The target is a putative zinc ribbon domain-containing protein.

Target sequence: MKCESCGMPMGKPEDYGAGKVGNKYCRYCTDPKGNLKSREEVRRGWAQFVMKTTGKSQEEAEKSIDAEMKRMPAWKS

Starting nanobody binder, numbered sequentially: EVQLVESGGGLVQAGGSLRLSCAASGFIFEGSYMGWYRQAPGKQRVVVASILDEDRINYPDSVKGRFTISRDNAKNTVYLQMNSLKPEDTAVYYCAKLERSPSEDDHWGQGTQVTVSS

Here is the predicted structure of the unmutated complex.
């Protein structure tokens, strides 16, 4: 099952928001109660991870993430 | 306890190749985000490769086409194949387990020295 906010696979209970198997969102996109964070909070955390893993600038990371988020069920406009 | 042990560093002439290995233990390896970083004297530690799985692999432009990260989940091991080495690749190379959550610290090995002579 994939997170409907960021597309991350959720294969184990700990991957789900608040550890609740069946949550549409992963633990990284949710607050401690398992509720989806704001779009800006998700974007910011995701961008920091992209910078760390790819070496991209903040601007480059944010552009790639904005494109990804537009496709996600949680963030389609 | 997370443990990461790098090996395979050494001295090599420019244009040569080395293969680094990182033996991992103390965590569920498959599904963990892993990376190789390097730190030259007086410089910040920077990413040179990261991997989650075969579909999520990243390199900065400075090493793209020359370095290849891979993993063997059965052996709990991450590899870095370094080809066409240049003197500017000289650094201590670190294996890392990368945490997606900003509130969790990444985990680092002790590093292995790579020295590329001209």
């Amino acid at each position: 099952m994939k997170c409907e906010s960021c597309g991350m696979p959720m294969g184990k209970p700990e991957d789900y928001g608040a550890g609740k198997v069946g949550n549409k969102y992963c633990r990284y996109c949710t607050d401690p109660k398992g509720n989806l964070k704001s779009r800006e909070e998700v974007r910011r955390g995701w961008a920091q991870f992209v910078m760390k893993t790819t070496g991209k600038s903040q601007e480059e990371a944010e552009k790639s993430i904005d494109a990804e988020m537009k496709r996600m069920p949680a963030w389609k406009s | 306890e997370v443990q990461l042990v790098e090996s395979g560093g050494g001295l090599v002439q420019a244009g040569g190749s080395l293969r680094l290995s990182c033996a991992a233990s103390g965590f569920i390896f498959e599904g963990s985000y892993m990376g190789w970083y390097r730190q030259a004297p007086g410089k910040q530690r920077v990413v040179v490769a990261s991997i989650l799985d075969e579909d999520r692999i990243n390199y900065p432009d400075s090493v793209k086409g020359r370095f290849t990260i891979s993993r063997d989940n059965a052996k709990n091991t991450v590899y870095l194949q370094m080809n066409s080495l240049k003197p500017e690749d000289t650094a201590v190379y670190y294996c890392a387990k990368l945490e997606r959550s900003p509130s969790e610290d990444d985990h680092w090995g002790q590093g292995t020295q790579v020295t590329v002579s001209s």

All structures here, and all gains, losses and neutral effects, are computed estimates rather than measurements.

The first variant is I28→D/P102→E. Binder I28, in CDR1, grazes target K12, and P102, in CDR3, grazes target Q48. In silico, the pair should raise affinity. D28 forms a salt bridge with target K12, despite the like charge of E14 nearby, while E102 only brushes target R44 and G45. The bridge is a plausible cause, though neither substitution is isolated. This variant becomes the template, the best design so far, on which further substitutions are made.

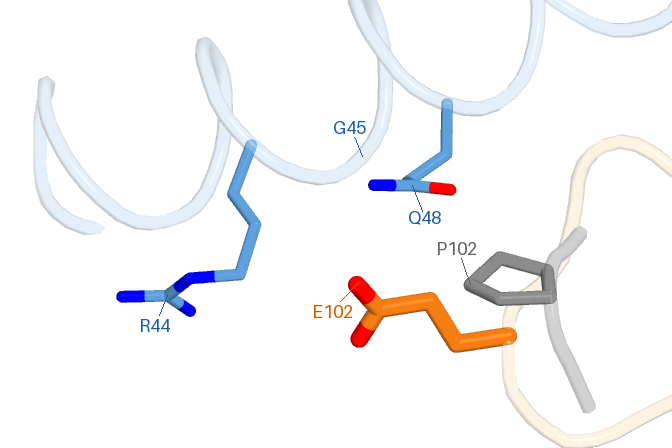
P102→E beside target R44, G45 and Q48, with the old side chain gray, the new one orange and target residues blue. Dashes in these pictures mark polar contacts in a single prediction; the description keeps to bonds found in a majority of the models.

In S50→K/S101→A, the CDR2 serine rests against target T53 and hydrogen-bonds to its backbone, and the CDR3 serine contacts target Y28. With both substitutions in place, predicted binding falls sharply. K50 hydrogen-bonds to target T53 and A101 still meets Y28, but binder Y37 loses its hydrogen bond to target K52, and L98 and D106 lose their packing there. The long lysine may wedge this region apart. The template stands.

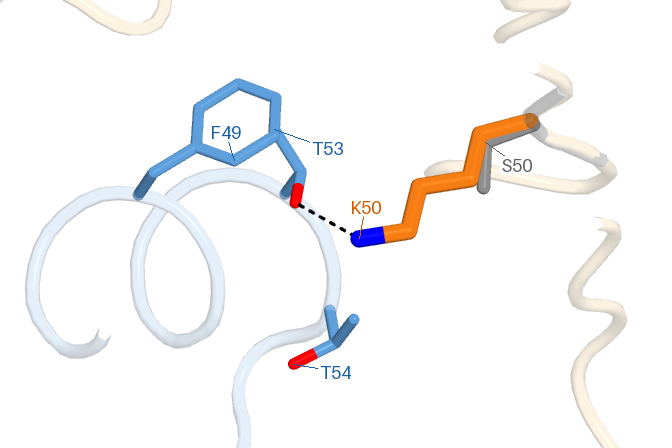
S50→K near target F49, T53 and T54, with the old binder overlaid on the new pose.

L52→F changes a CDR2 leucine that scarcely reaches target M8. The computed result is an improvement on the template. F52 lies against both M8 and P9 of the target, so the broader ring probably covers a nonpolar patch that leucine leaves open. F52 joins the template.

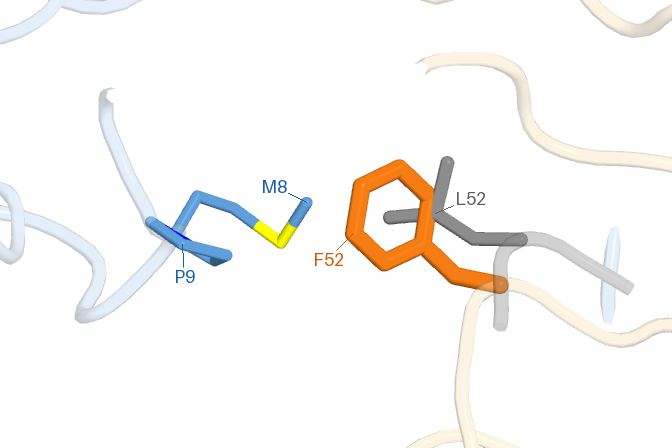
L52→F beside target M8 and P9.

E102→Q removes a CDR3 charge in marginal contact with target G45 and Q48. It seems to leave predicted affinity intact. Q102 leans on target Q48 and hydrogen-bonds to it, but such a bond may do little more than replace one to water. The template keeps E102.

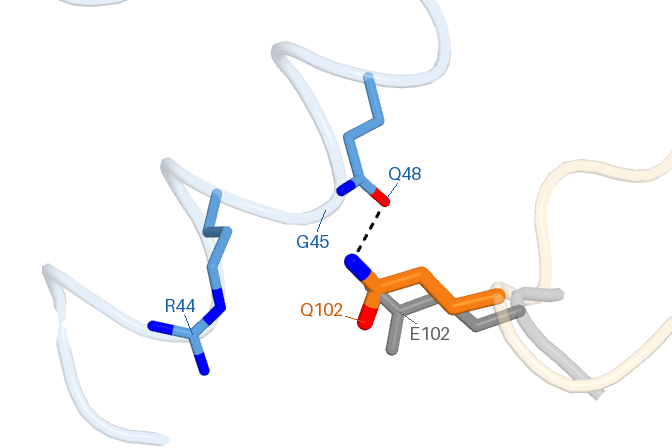
E102→Q near target R44, G45 and Q48.

R56→I replaces a CDR2 arginine that hydrogen-bonds to the backbone of target G7 and lies across M8 and P9, near the like charge of K2. For this variant, binding is expected to decrease relative to the template. I56 finds no lasting contact, binder F52 leaves target M8 and P9, and binder Y33 also leaves M8. Arginine's reach and hydrogen bond apparently secure this whole patch, outweighing any repulsion. R56 stays.

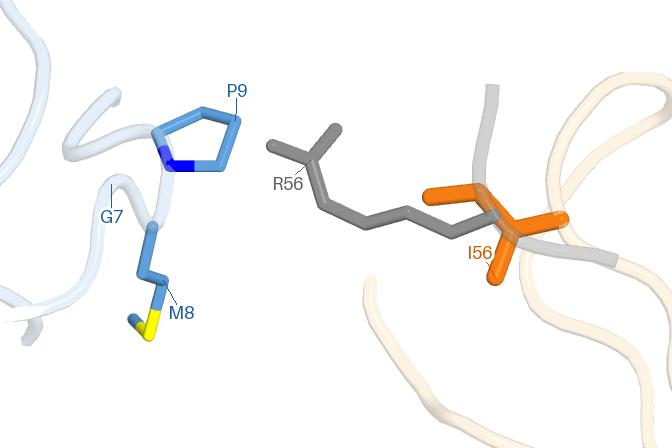
R56→I beside target G7, M8 and P9.

R100→D/E102→W alters CDR3, where R100 rests on target Y28 and F49 and E102 skims G45 and Q48. In silico, this should greatly lower affinity. D100 makes a salt bridge with target R27, and W102 spreads over target Y28, V42, G45, W46 and F49. However, the pose shifts, D28 loses its bridge to target K12, and binder Y33 and F52 release target M8. The new contacts seem to come at the expense of established ones. Neither substitution is kept.

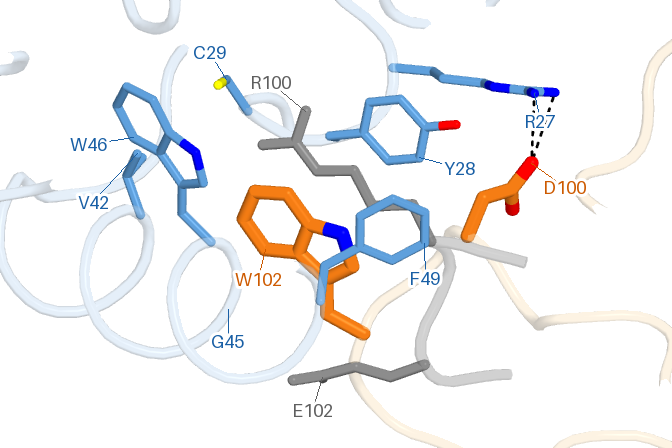
R100→D/E102→W among target R27, Y28, V42, G45, W46 and F49.

F52→Y/S103→D changes the CDR2 ring covering target M8 and P9, along with a CDR3 serine that has no stable partner. With the pair in place, modelled binding stays level. Y52 retains target M8 but not P9, and D103 remains unengaged. Either aromatic ring appears acceptable at binder position 52. The template is unchanged.

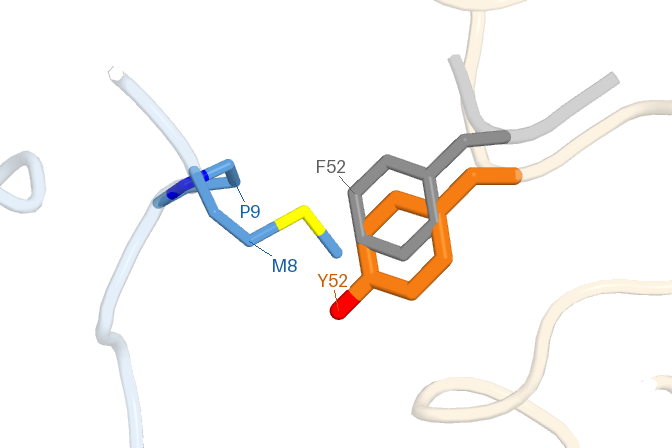
F52→Y beside target M8 and P9.

S50→H replaces the CDR2 serine bonded to the backbone of target T53. The prediction is a large regression from the template. H50 still touches T53 but lacks the hydrogen bond. Binder Y33 loses target M8 and T53, and F52 loses M8, suggesting that the ring is too bulky to let its neighbours settle. S50 stays.

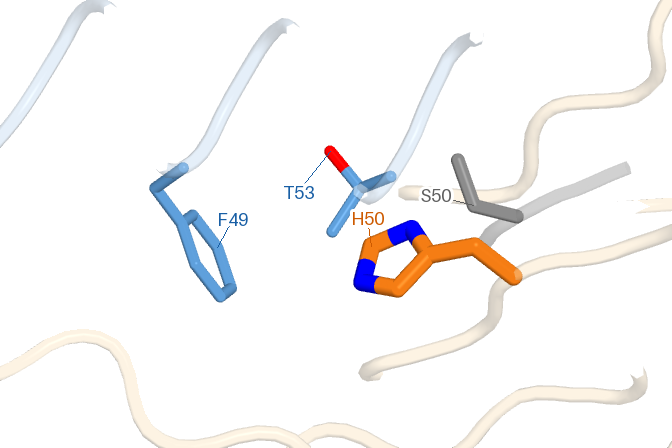
S50→H beside target F49 and T53.

R100→L puts a nonpolar side chain where the CDR3 arginine meets target Y28 and F49. It seems to diminish predicted affinity severely. L100 keeps both partners and adds target M8, so the contacts alone do not explain the loss. One possibility is that arginine's flat, positive guanidinium group interacts with the aromatic rings in a way leucine cannot. R100 stays.

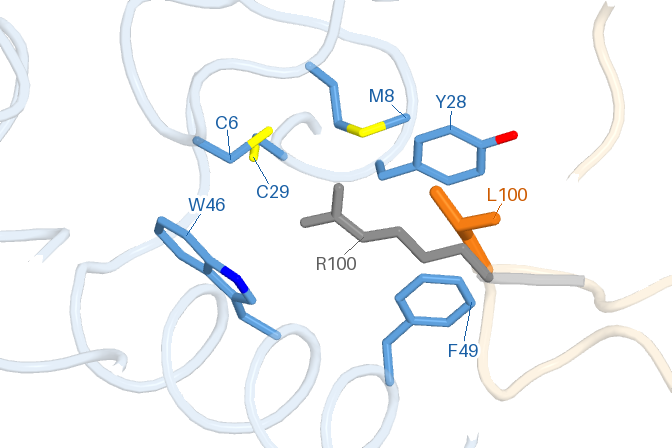
R100→L among target M8, Y28, W46 and F49.

E30→S/R100→Y changes a CDR1 glutamate with no persistent contact and the CDR3 arginine on target Y28 and F49. Once both are made, binding is expected to drop far below the template's. S30 grazes target K12. Y100 contacts target Y28, G45 and F49 and hydrogen-bonds to the W46 backbone. Given the leucine result, losing arginine is the likelier cause, despite these added contacts. The variant is set aside.

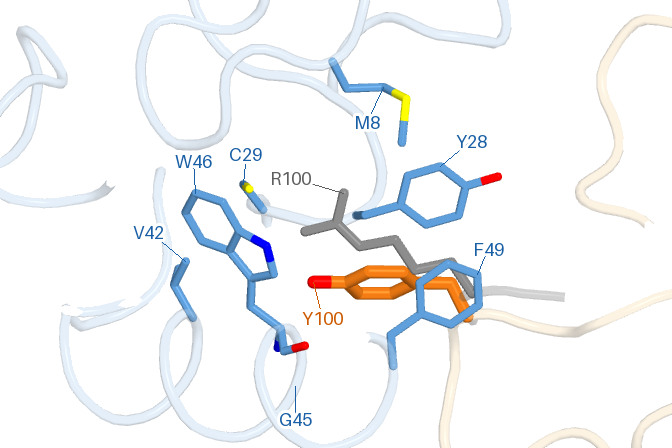
R100→Y among target Y28, G45, W46 and F49.

D28→N/S50→G alters the CDR1 aspartate bridged to target K12 and the CDR2 serine bonded to target T53. In silico, the pair should lower affinity. N28 and G50 keep only faint contact with those partners, as expected when a charge and a hydroxyl are removed. Binder R56 also loses its bond to target G7, and Y33 leaves target M8. Either substitution could be responsible, and neither is kept.

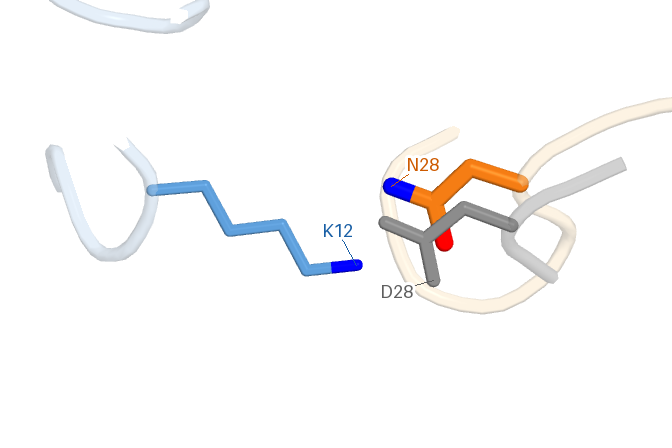
D28→N beside target K12.

S50→R lengthens the CDR2 side chain that sits against target T53 and bonds to its backbone. With arginine in place, computed binding falls steeply. R50 hydrogen-bonds to T53, but binder L98 moves from target K52 to T53, and binder Y33 and F52 lose target M8. As with lysine and histidine, bulk here probably displaces the surrounding contacts. The template stands.

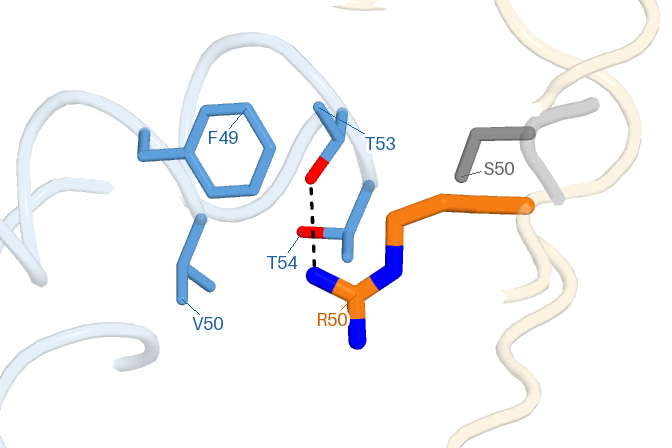
S50→R among target F49, V50, T53 and T54.

N58→S/L98→P changes a CDR2 asparagine against target T54 and a CDR3 leucine against target K52. The modelled result is an improvement on the template. S58 keeps its contact with T54, while P98 spans target F49, K52 and T53, although binder Y33 gives up T53. Proline may fit this helix face closely and stiffen the loop, but its share cannot be separated from that of S58. Both join the template.

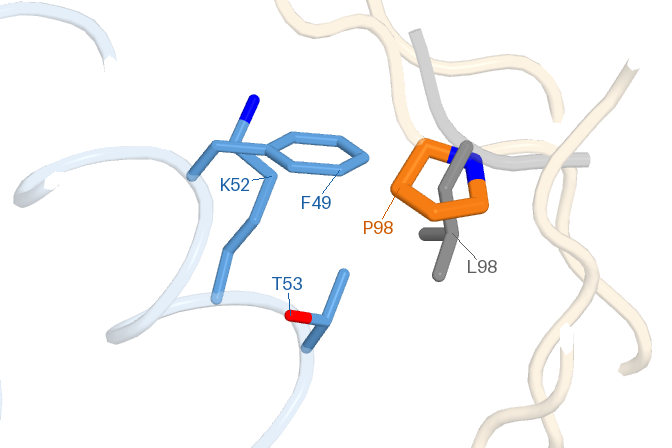
L98→P beside target F49, K52 and T53.

R100→Y/D105→Y replaces two CDR3 residues, the arginine on target Y28 and F49 and an aspartate without a regular partner. The pair seems to diminish predicted affinity greatly. Y105 stays unengaged, while Y100 lies against target Y28, G45, W46 and F49 and again bonds to the W46 backbone. Two sharp losses sharing R100→Y point toward that substitution, though the contacts reveal no defect. The template is retained.

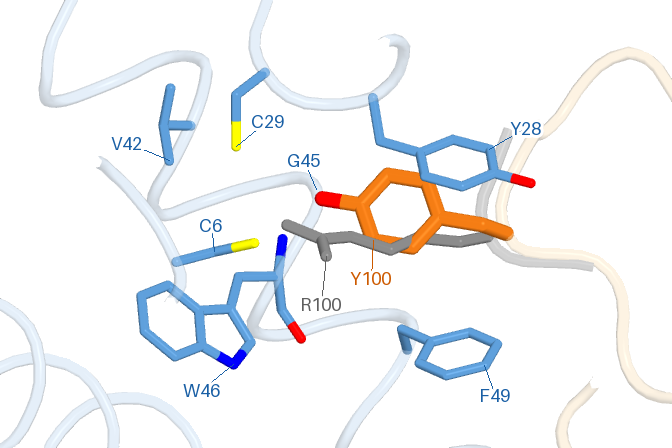
R100→Y near target Y28, V42, G45, W46 and F49.

Y33→T/R56→Y changes the CDR1 tyrosine touching target M8 and F49 and the CDR2 arginine engaging target G7, M8 and P9. For this variant, binding is expected to decrease relative to the template. T33 reaches only F49, Y56 makes no stable contact, and binder F52 loses target M8. As with R56→I, the hold on this patch appears to loosen, and the shorter threonine may contribute. Neither is kept.

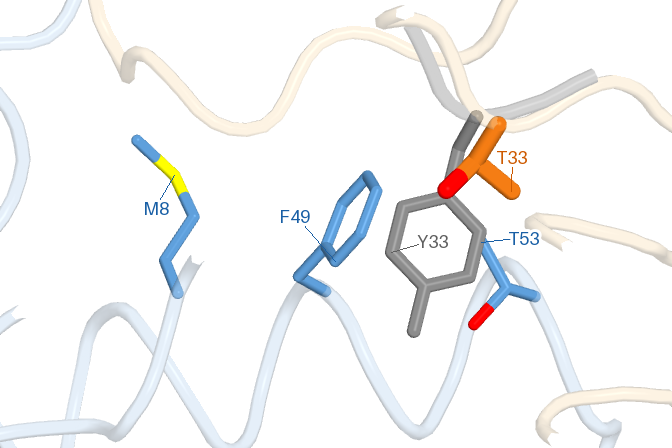
Y33→T beside target M8, F49 and T53.

D28→L/R100→I replaces the CDR1 aspartate paired with target K12, near E14 and D15, and the CDR3 arginine on target Y28 and F49. In silico, this should lower affinity by a wide margin. L28 touches K12 without a salt bridge, I100 contacts target M8, Y28 and F49, and binder R56 leaves target M8 and P9. Nonpolar contact seems a poor replacement for these charged groups, echoing R100→L. The template stands.

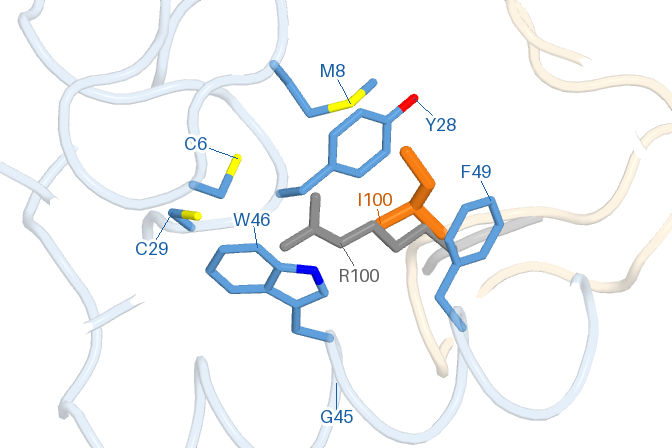
R100→I among target M8, Y28, W46 and F49.

The best design carries I28→D/L52→F/N58→S/L98→P/P102→E. It is predicted to bind far better than the start, with a confidently modelled interface.

Final sequence: EVQLVESGGGLVQAGGSLRLSCAASGFDFEGSYMGWYRQAPGKQRVVVASIFDEDRISYPDSVKGRFTISRDNAKNTVYLQMNSLKPEDTAVYYCAKPERSESEDDHWGQGTQVTVSS

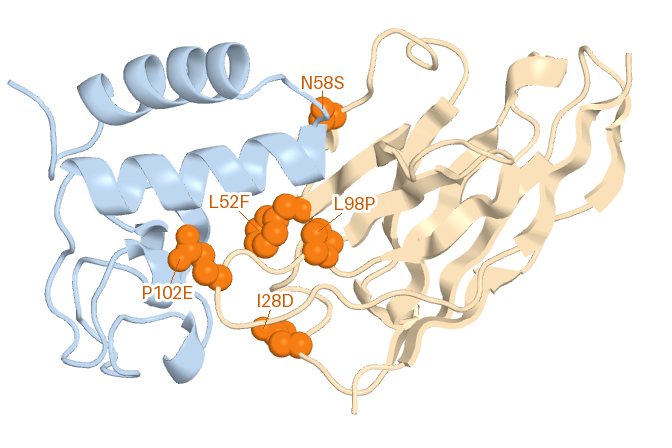
The final complex, with the target pale blue, the binder pale orange and side chains that differ from the start as orange spheres.

The predictions favor, above all, a binder with arginine at 100 against target Y28 and F49, and a small hydrogen-bonding serine at 50 against target T53. Along the same target helix, binder Y37, E99 and D106 make polar contacts with K52, and binder V47 covers T53 and T54, though none of these is varied. Compact P98 and S58 are favored there as a pair. The target's G7–M8–P9 strand is best served by an aromatic ring at binder position 52 and arginine at 56, with Y33 alongside. An acidic residue at binder position 28 appears to suit target K12, while 102 accepts glutamate or glutamine.

The predictions argue against bulk at binder position 50, against replacing R100 or R56, and against new contacts that cost the binder its hold on target M8 or K52. A side chain that touches more of the target does not necessarily improve predicted binding.